Researcher: The target is a MarR family transcriptional regulator from Microbacterium, and the site spans several of its helices and loops. The binder is an 80-residue helical minibinder.

Target sequence: MTSAAHPIDSAQAPAEGDPGRPERVARLVEQLRLVDAQLVRQRSSPSGFSDADRAVIRLILEETARGSEITPSFIAARLHLTPPAVTAIVDRLSRAGIATVSPHPTDRRKKLVTPLDDSIDADHVDPLTSRLRALAARLSPEDSAVIADFLQDVLTAISAR

Starting binder sequence: SRSRDIRRQLLIHLRNLEFLERAFAATGDPAYDEARRRVREMIRELRRVLRDGDDAELRELAKRARRQIVALIFNGPNAQ

A model of the two together, with the target as the first chain:
Amino acid sequence: MTSAAHPIDSAQAPAEGDPGRPERVARLVEQLRLVDAQLVRQRSSPSGFSDADRAVIRLILEETARGSEITPSFIAARLHLTPPAVTAIVDRLSRAGIATVSPHPTDRRKKLVTPLDDSIDADHVDPLTSRLRALAARLSPEDSAVIADFLQDVLTAISAR
Amino acid sequence: SRSRDIRRQLLIHLRNLEFLERAFAATGDPAYDEARRRVREMIRELRRVLRDGDDAELRELAKRARRQIVALIFNGPNAQ
């Protein structure tokens, strides 16, 4: 994460404005992680709900609007959460009256998670995510594909640990 | 019955909003003053509708209360 030690020419490489350097991309990813950690501390709010809770609420609203069935295992896989963490979150959302848990119609050992009969627009209640999506919407399809592939690789690398 | 289920949902929302109001008050942070005012207004309306409301009012208020709770979860003092 340092200004990296390059071979012989690194001492006089003043291309600070070079948008194509891989080192700039790596530095921005590290900065994003630091900023996000700061935001998490600010949002350690008296409500008792975490960033993971918010992510699960958003996922449930979005996937239900698409007509998808949502199980705890789907939530765990999609959000990279452990099964015990998902159980705790879903229980919390059920007690808060935000989601309902019911038996799966074809496998009694599985459960379905649904929002209570609401059409809450997740983008409206989550303005940061809405702003980030608006930024992505300005990308060309070609640029979007390249960026998405890179970000998926980053997510995979972080999750492998 | 359906009326009983809606009233149960409203009671859950009322408890959650009462908790959130107290939690925001405990911060001592004036950034929460407007959010707290709006929460207290919703609490008053929930109590009125639970006492005197018909099924249409119960359903409509349940939707509004859920929207407010979700907004508070995401945005804290800046919730609409």

How do they meet?

Modeller: All structures and binding effects here are computed, not measured. Binder helices 1 and 2 lie against target Pro46, and helix 1 also reaches Ala96 and Gly97. Helix 3 meets the target's nonpolar Phe49, Ile57, Ile98 and Val125, along with its charged Arg54 and Asp117. Each design mutates the working design, meaning the best binder so far.

Researcher: Binder Val70 rests against target Ile98 and Val125. After V70E, does predicted binding go down?

Modeller: Yes, it goes down sharply, and the binder can no longer be placed with confidence. Burying a carboxylate among nonpolar side chains is probably too costly. Val70 stays.

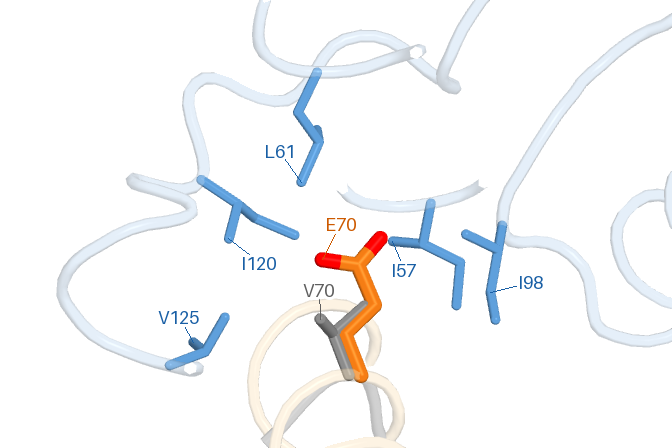
V70E is overlaid on the earlier pose, with the old side chain gray, the new one orange, and target residues including Ile98 and Val125 blue. The close-ups each come from a single predicted structure, whose polar contacts are dashed; the discussion ignores those that don't recur across predictions.

Researcher: Binder Phe19 grazes target Pro46 and Ser47, while binder Asn75 hydrogen-bonds to the target's Val125 backbone. Tell me whether F19Y+N75M gains or loses predicted affinity.

Modeller: It gains predicted affinity and becomes the working design. Tyr19 only brushes target Ser47, and Met75 target Pro46. The salt bridge to target Asp117 passes from binder Arg66 to Arg67. These contacts do not explain the gain, and neither mutation can be credited alone.

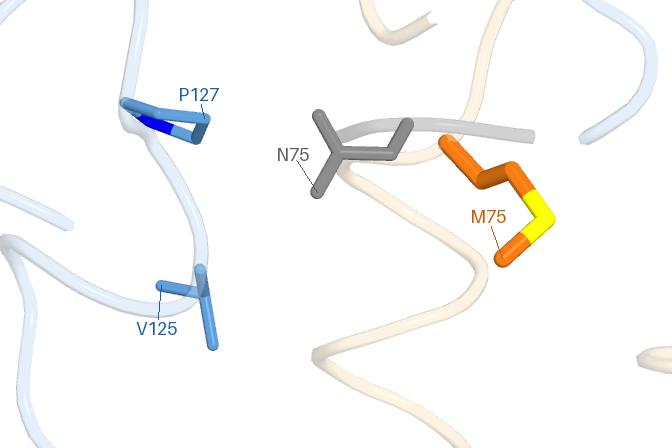
N75M is shown with target Val125 and Pro127.

Researcher: Binder Ile69 touches target Ile98, and Val70 now touches target Ile98, Ile120 and Val125. Binder Leu72 skims target Ser47, while Leu10 has no lasting contact. Does L10F+I69Y+V70I+L72F strengthen modelled binding?

Modeller: Yes, modelled binding strengthens, and all four are carried forward. Tyr69 lies on target Ile98, and Ile70 on target Ile98 and Val125. Neither new phenylalanine makes steady contact, but binder His13 and Arg66 gain hydrogen bonds to the target's Gly97 backbone. Helix 3 may sit more snugly, though the individual effects cannot be separated.

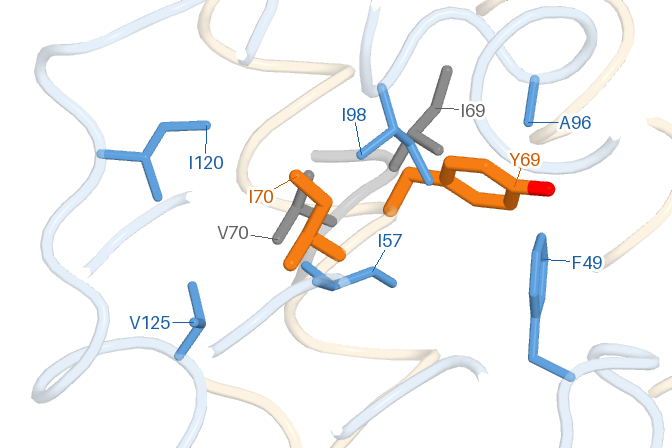
V70I+I69Y appears with target Phe49, Ile98 and Val125.

Researcher: Binder Lys63 only just reaches target Asp117. Could K63E weaken the predicted interaction?

Modeller: Yes, it is predicted to weaken it greatly, so Lys63 stays. Glu63 puts a negative charge close to the target aspartate, and repulsion is the likely cause. Binder Ile70 also loses target Val125, and binder Phe74 loses target Arg58. Charge can matter even where contact is light.

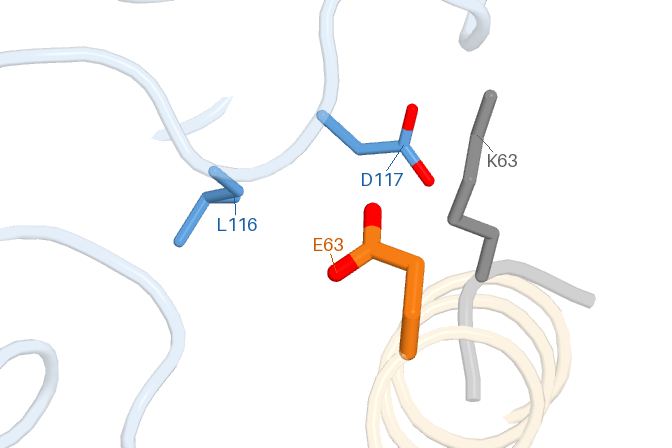
K63E is drawn beside target Leu116 and Asp117.

Researcher: Binder His13 leans on target Gly97 and hydrogen-bonds to its backbone. What verdict would you give H13T?

Modeller: Favourable; predicted binding goes up, and Thr13 joins the working design. It makes no steady contact itself, but binder Gln9, Arg67 and Ala71 now reach target Leu116, His124 and Val125, respectively. The smaller residue may let the binder settle differently, offsetting losses that include Arg67's salt bridge.

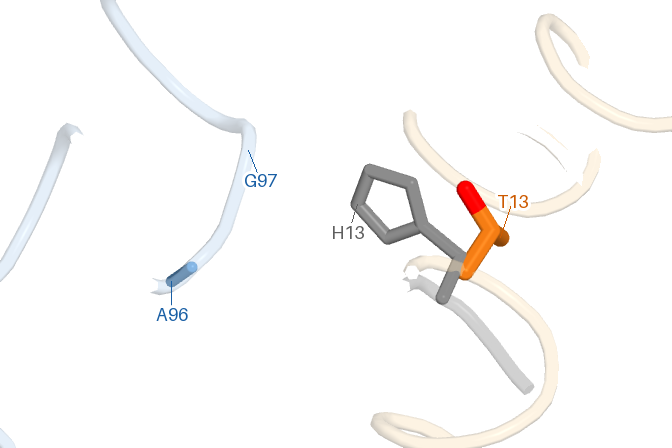
H13T is shown near target Ala96 and Gly97.

Researcher: Binder Tyr32 touches target Pro46 and hydrogen-bonds to the Gln42 backbone. Binder Arg66 bonds to the target's Gly97 backbone, touches Leu116 and forms a salt bridge with Asp117. Does Y32F+R66T weaken the modelled interaction?

Modeller: No, the modelled interaction is essentially unaffected, and neither mutation is kept. Phe32 lies against target Gln42 and Pro46, while Thr66 hardly reaches target Gly97. Binder Gln9 picks up a hydrogen bond to that glycine's backbone, which may compensate.

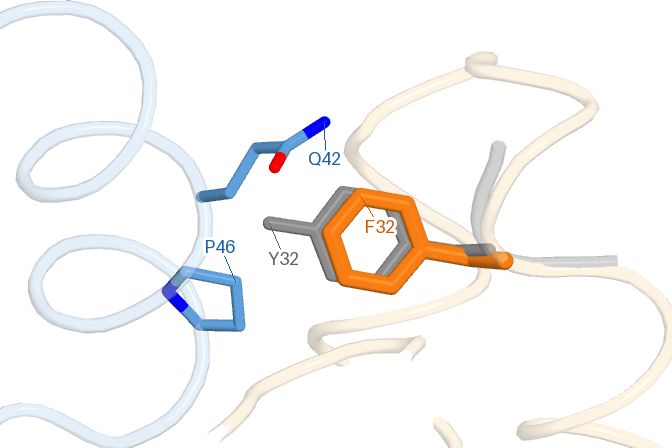
Y32F appears beside target Gln42 and Pro46.

Researcher: Binder Lys63 brushes target Asp117 and Ser119. Binder Ile73 sits against target Phe49, and its backbone hydrogen-bonds to target Arg54. After K63Q+I73G, does predicted binding fall?

Modeller: Yes, predicted binding falls steeply, with no reliable bound arrangement, and the pair is dropped. Glycine removes a nonpolar side chain and can loosen a helix, a plausible cause, although K63Q may contribute.

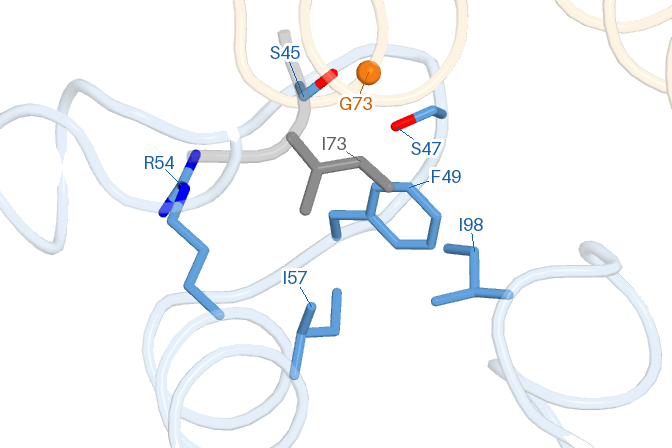
I73G is drawn with target Phe49, Arg54 and Ile57.

Researcher: Binder Arg66 still engages target Gly97, Leu116 and Asp117. Tell me whether R66E gains or loses computed affinity.

Modeller: It loses a great deal of computed affinity, and its placement becomes uncertain. Arg66 stays. Since threonine is tolerated here alongside Y32F, the trouble is probably a negative charge facing target Asp117, more than the missing salt bridge.

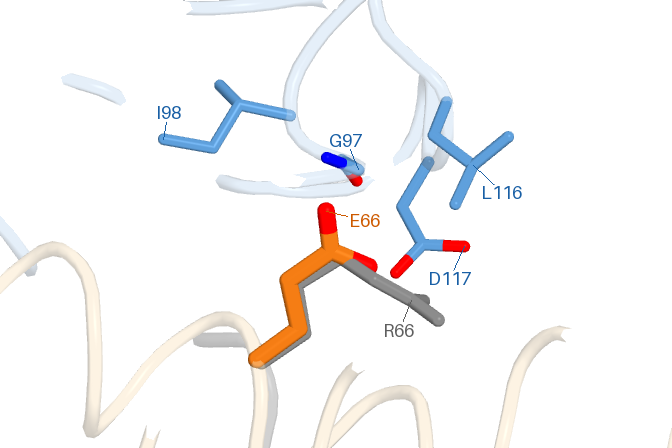
R66E is overlaid on the earlier pose beside target Gly97, Leu116 and Asp117.

Researcher: Binder Tyr32 meets target Gln42 and Pro46, and binder Ala71 touches target Val125. Does Y32F+A71R strengthen predicted binding?

Modeller: No, predicted binding stays about the same, and the working design is unchanged. Phe32 keeps target Pro46 but loses the hydrogen bond. Arg71 lies along target His124 and Val125 and bonds to the histidine's backbone. The cost of immobilising and desolvating arginine may cancel that benefit.

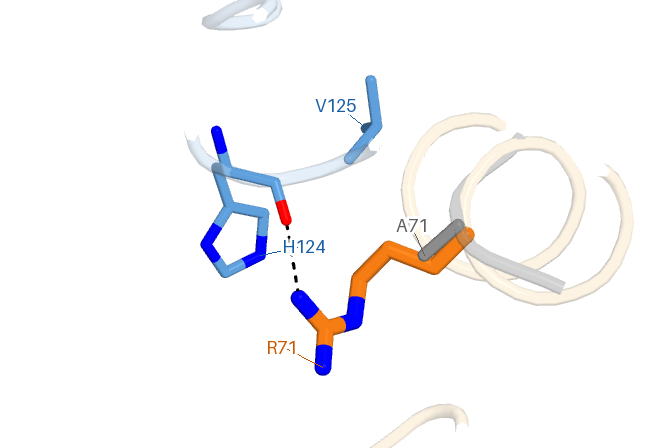
A71R is shown with target His124 and Val125.

Researcher: Binder Ile12 skims target Arg95, Ala96 and Gly97, while binder Ile73 engages target Phe49 and Arg54. Could I12V+I73V weaken the modelled interaction?

Modeller: Yes, it is expected to weaken it severely, so both isoleucines remain. Val12 makes the same faint contacts. Val73 touches target Phe49 and Arg54 but lacks the backbone hydrogen bond. That points tentatively to position 73, where a shorter side chain may shift the helix end.

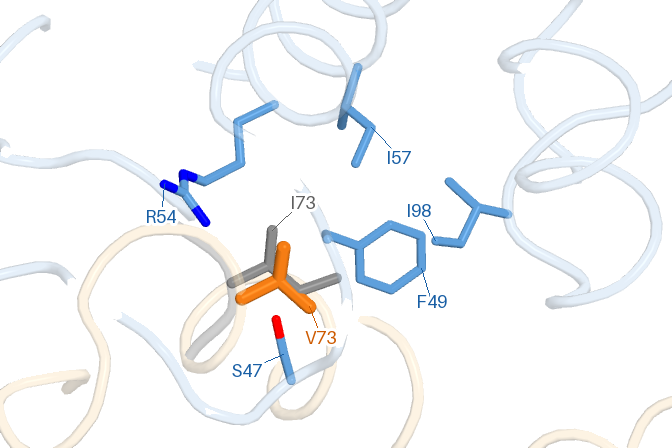
I73V appears among target Phe49, Arg54 and Ile57.

Researcher: Binder Gln9 rests on target Leu116, and Ile73 again starts with its contacts to target Phe49 and Arg54. What is your verdict on Q9I+I73L?

Modeller: Unfavourable; predicted binding drops a long way, and the pair is discarded. Both new residues keep those contacts, so the size of the loss is not well explained. Binder Arg66 loses its bond to target Gly97, and binder Arg67 trades target His124 for Ser119. Leucine's different branching might shift helix 3, but Q9I could also be responsible.

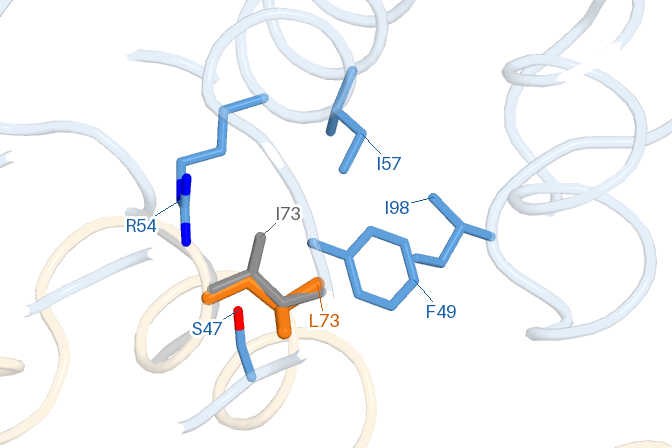
I73L is drawn beside target Phe49, Arg54 and Ile98.

Researcher: Binder Phe74 contacts target Arg54, Ile57, Arg58, Val125 and Asp126, and binder Met75 now lies on target Pro127 and Leu128. Binder Ile70 spans target Ile98 and Val125, and Arg66 holds target Gly97, Leu116 and Asp117. Does R66K+I70M+F74L+M75F weaken the predicted interaction?

Modeller: Yes, the predicted interaction is far weaker, and none is kept. Of their target partners, Lys66 retains only Gly97, Met70 only Ile98, and Leu74 only Arg54 and Ile57. Phe75 reaches target Val125, Asp126 and Pro127, while binder Ile73 loses its backbone bond. Thinner packing along helix 3 is a likely reason, with no single mutation isolated.

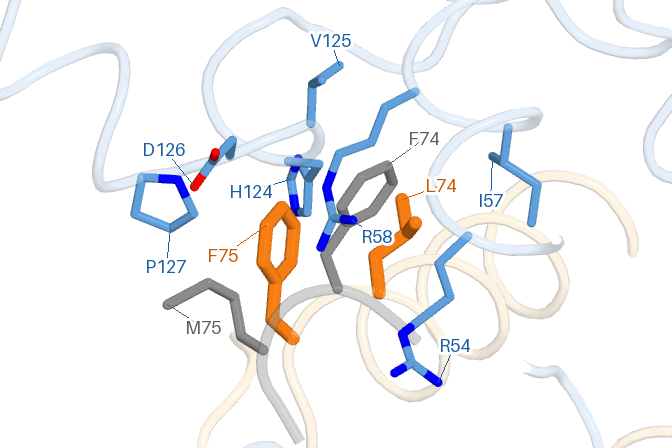
F74L+M75F is shown with target Arg54, Ile57, Val125 and Pro127.

Researcher: Binder Ile70 covers target Ile98 and Val125, and the Phe74 ring reaches from target Arg54 and Ile57 across to Val125. After I70V+F74Q, does computed binding go down?

Modeller: Yes, computed binding drops heavily, leaving no trustworthy pose, and the working design stands. Valine at 70 is compatible with the starting interface, so a polar amide replacing the ring is the likelier cause.

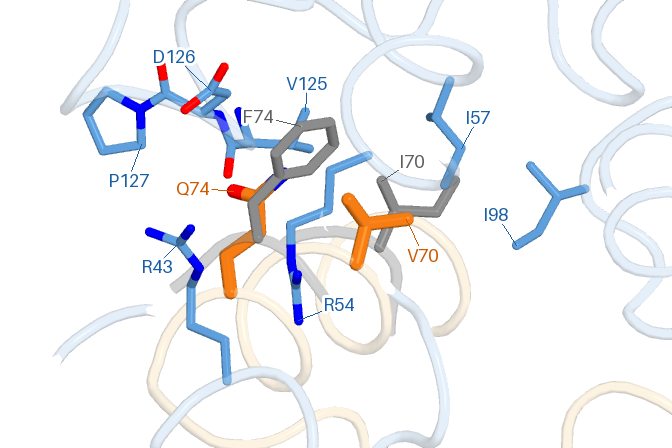
I70V+F74Q is overlaid on the earlier pose with target Arg54, Ile57, Ile98 and Val125.

Researcher: Binder Arg67 lies against target Ile120 and His124. Does R67I gain or lose predicted affinity?

Modeller: Neither; predicted affinity is about level, and Arg67 stays. Ile67 keeps only target Ile120, while binder Lys63 gains a hydrogen bond to target Ser119. Nonpolar contact may be enough here, without the charge.

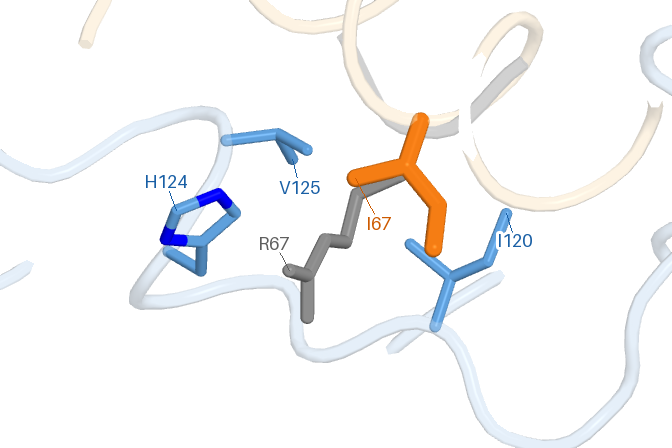
R67I appears with target Ile120, His124 and Val125.

Researcher: Binder Arg66 touches target Leu116 and makes polar links to target Gly97 and Asp117. Does R66W strengthen modelled binding?

Modeller: No, modelled binding gets much weaker, and the mutation is dropped. Trp66 presses against target Ile98, Asp117 and Ile120 with neither polar link, and binder Ala71 loses target Val125. Given the tolerance for small threonine, the bulky ring probably disturbs how helix 3 sits.

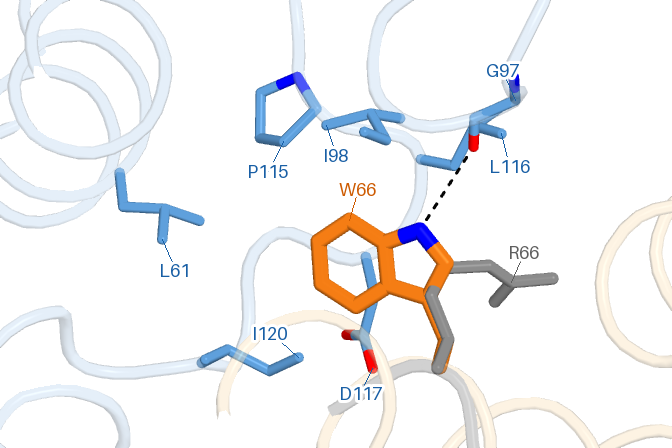
R66W is drawn among target Gly97, Ile98, Asp117 and Ile120.

Researcher: Binder Phe24 and Tyr32 both touch target Pro46, and the tyrosine bonds to target Gln42. Could F24M+Y32F weaken the predicted interaction?

Modeller: Unlikely; it is predicted to stay similar, and the pair is not adopted. Both new residues keep target Pro46, and binder Leu20 joins them, though the hydrogen bond goes. The proline seems to accept various nonpolar partners.

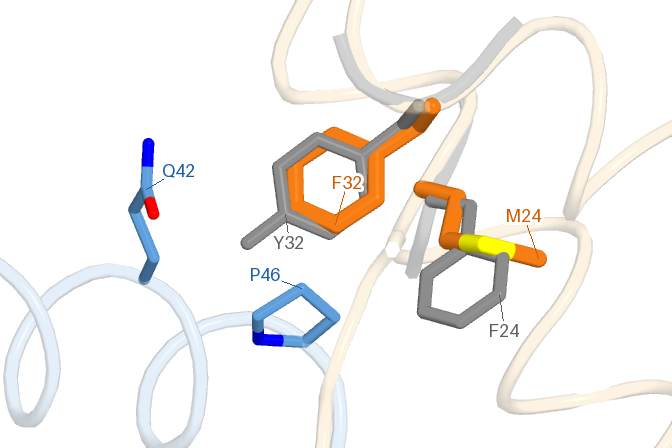
F24M+Y32F is shown beside target Gln42 and Pro46.

Researcher: Which design is best overall?

Modeller: The one carrying L10F+H13T+F19Y+I69Y+V70I+L72F+N75M. It is predicted to bind far better than the start, with a confidently modelled interface.

Final sequence: SRSRDIRRQFLITLRNLEYLERAFAATGDPAYDEARRRVREMIRELRRVLRDGDDAELRELAKRARRQYIAFIFMGPNAQ

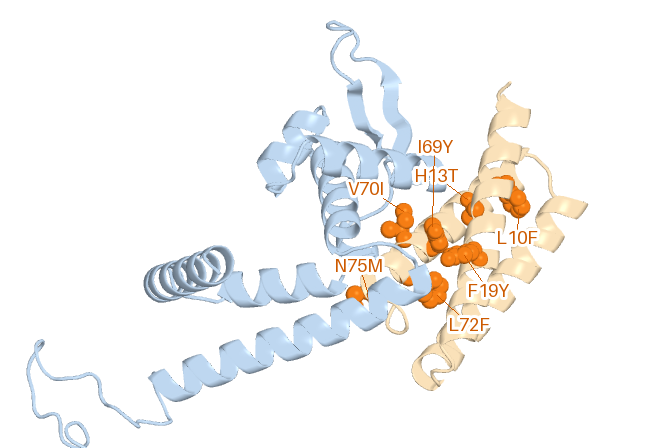
The final complex has the target in pale blue, the binder in pale orange, and side chains that differ from the start as orange spheres.

Researcher: What does this target want from a binder?

Modeller: The predictions favor a closely fitted nonpolar face on binder helix 3: Ile70 against target Ile98 and Val125, Ile73 against target Phe49 with its backbone bonded to Arg54, and aromatic Phe74 reaching target Ile57 and Val125. Binder Met75 extends this face to target Pro127 and Leu128. Every design replacing Ile73 or Phe74 fares much worse, although each carries other mutations too.

On the binder, they also favor threonine over histidine at 13, and nonpolar or aromatic side chains at 24 and 32 to cover target Pro46. Arginine suits 66, though its salt bridge appears dispensable, and 67 and 71 allow some variation. They argue against glutamate at 63 or 66 near target Asp117, a buried charge at 70, and a bulky ring at 66.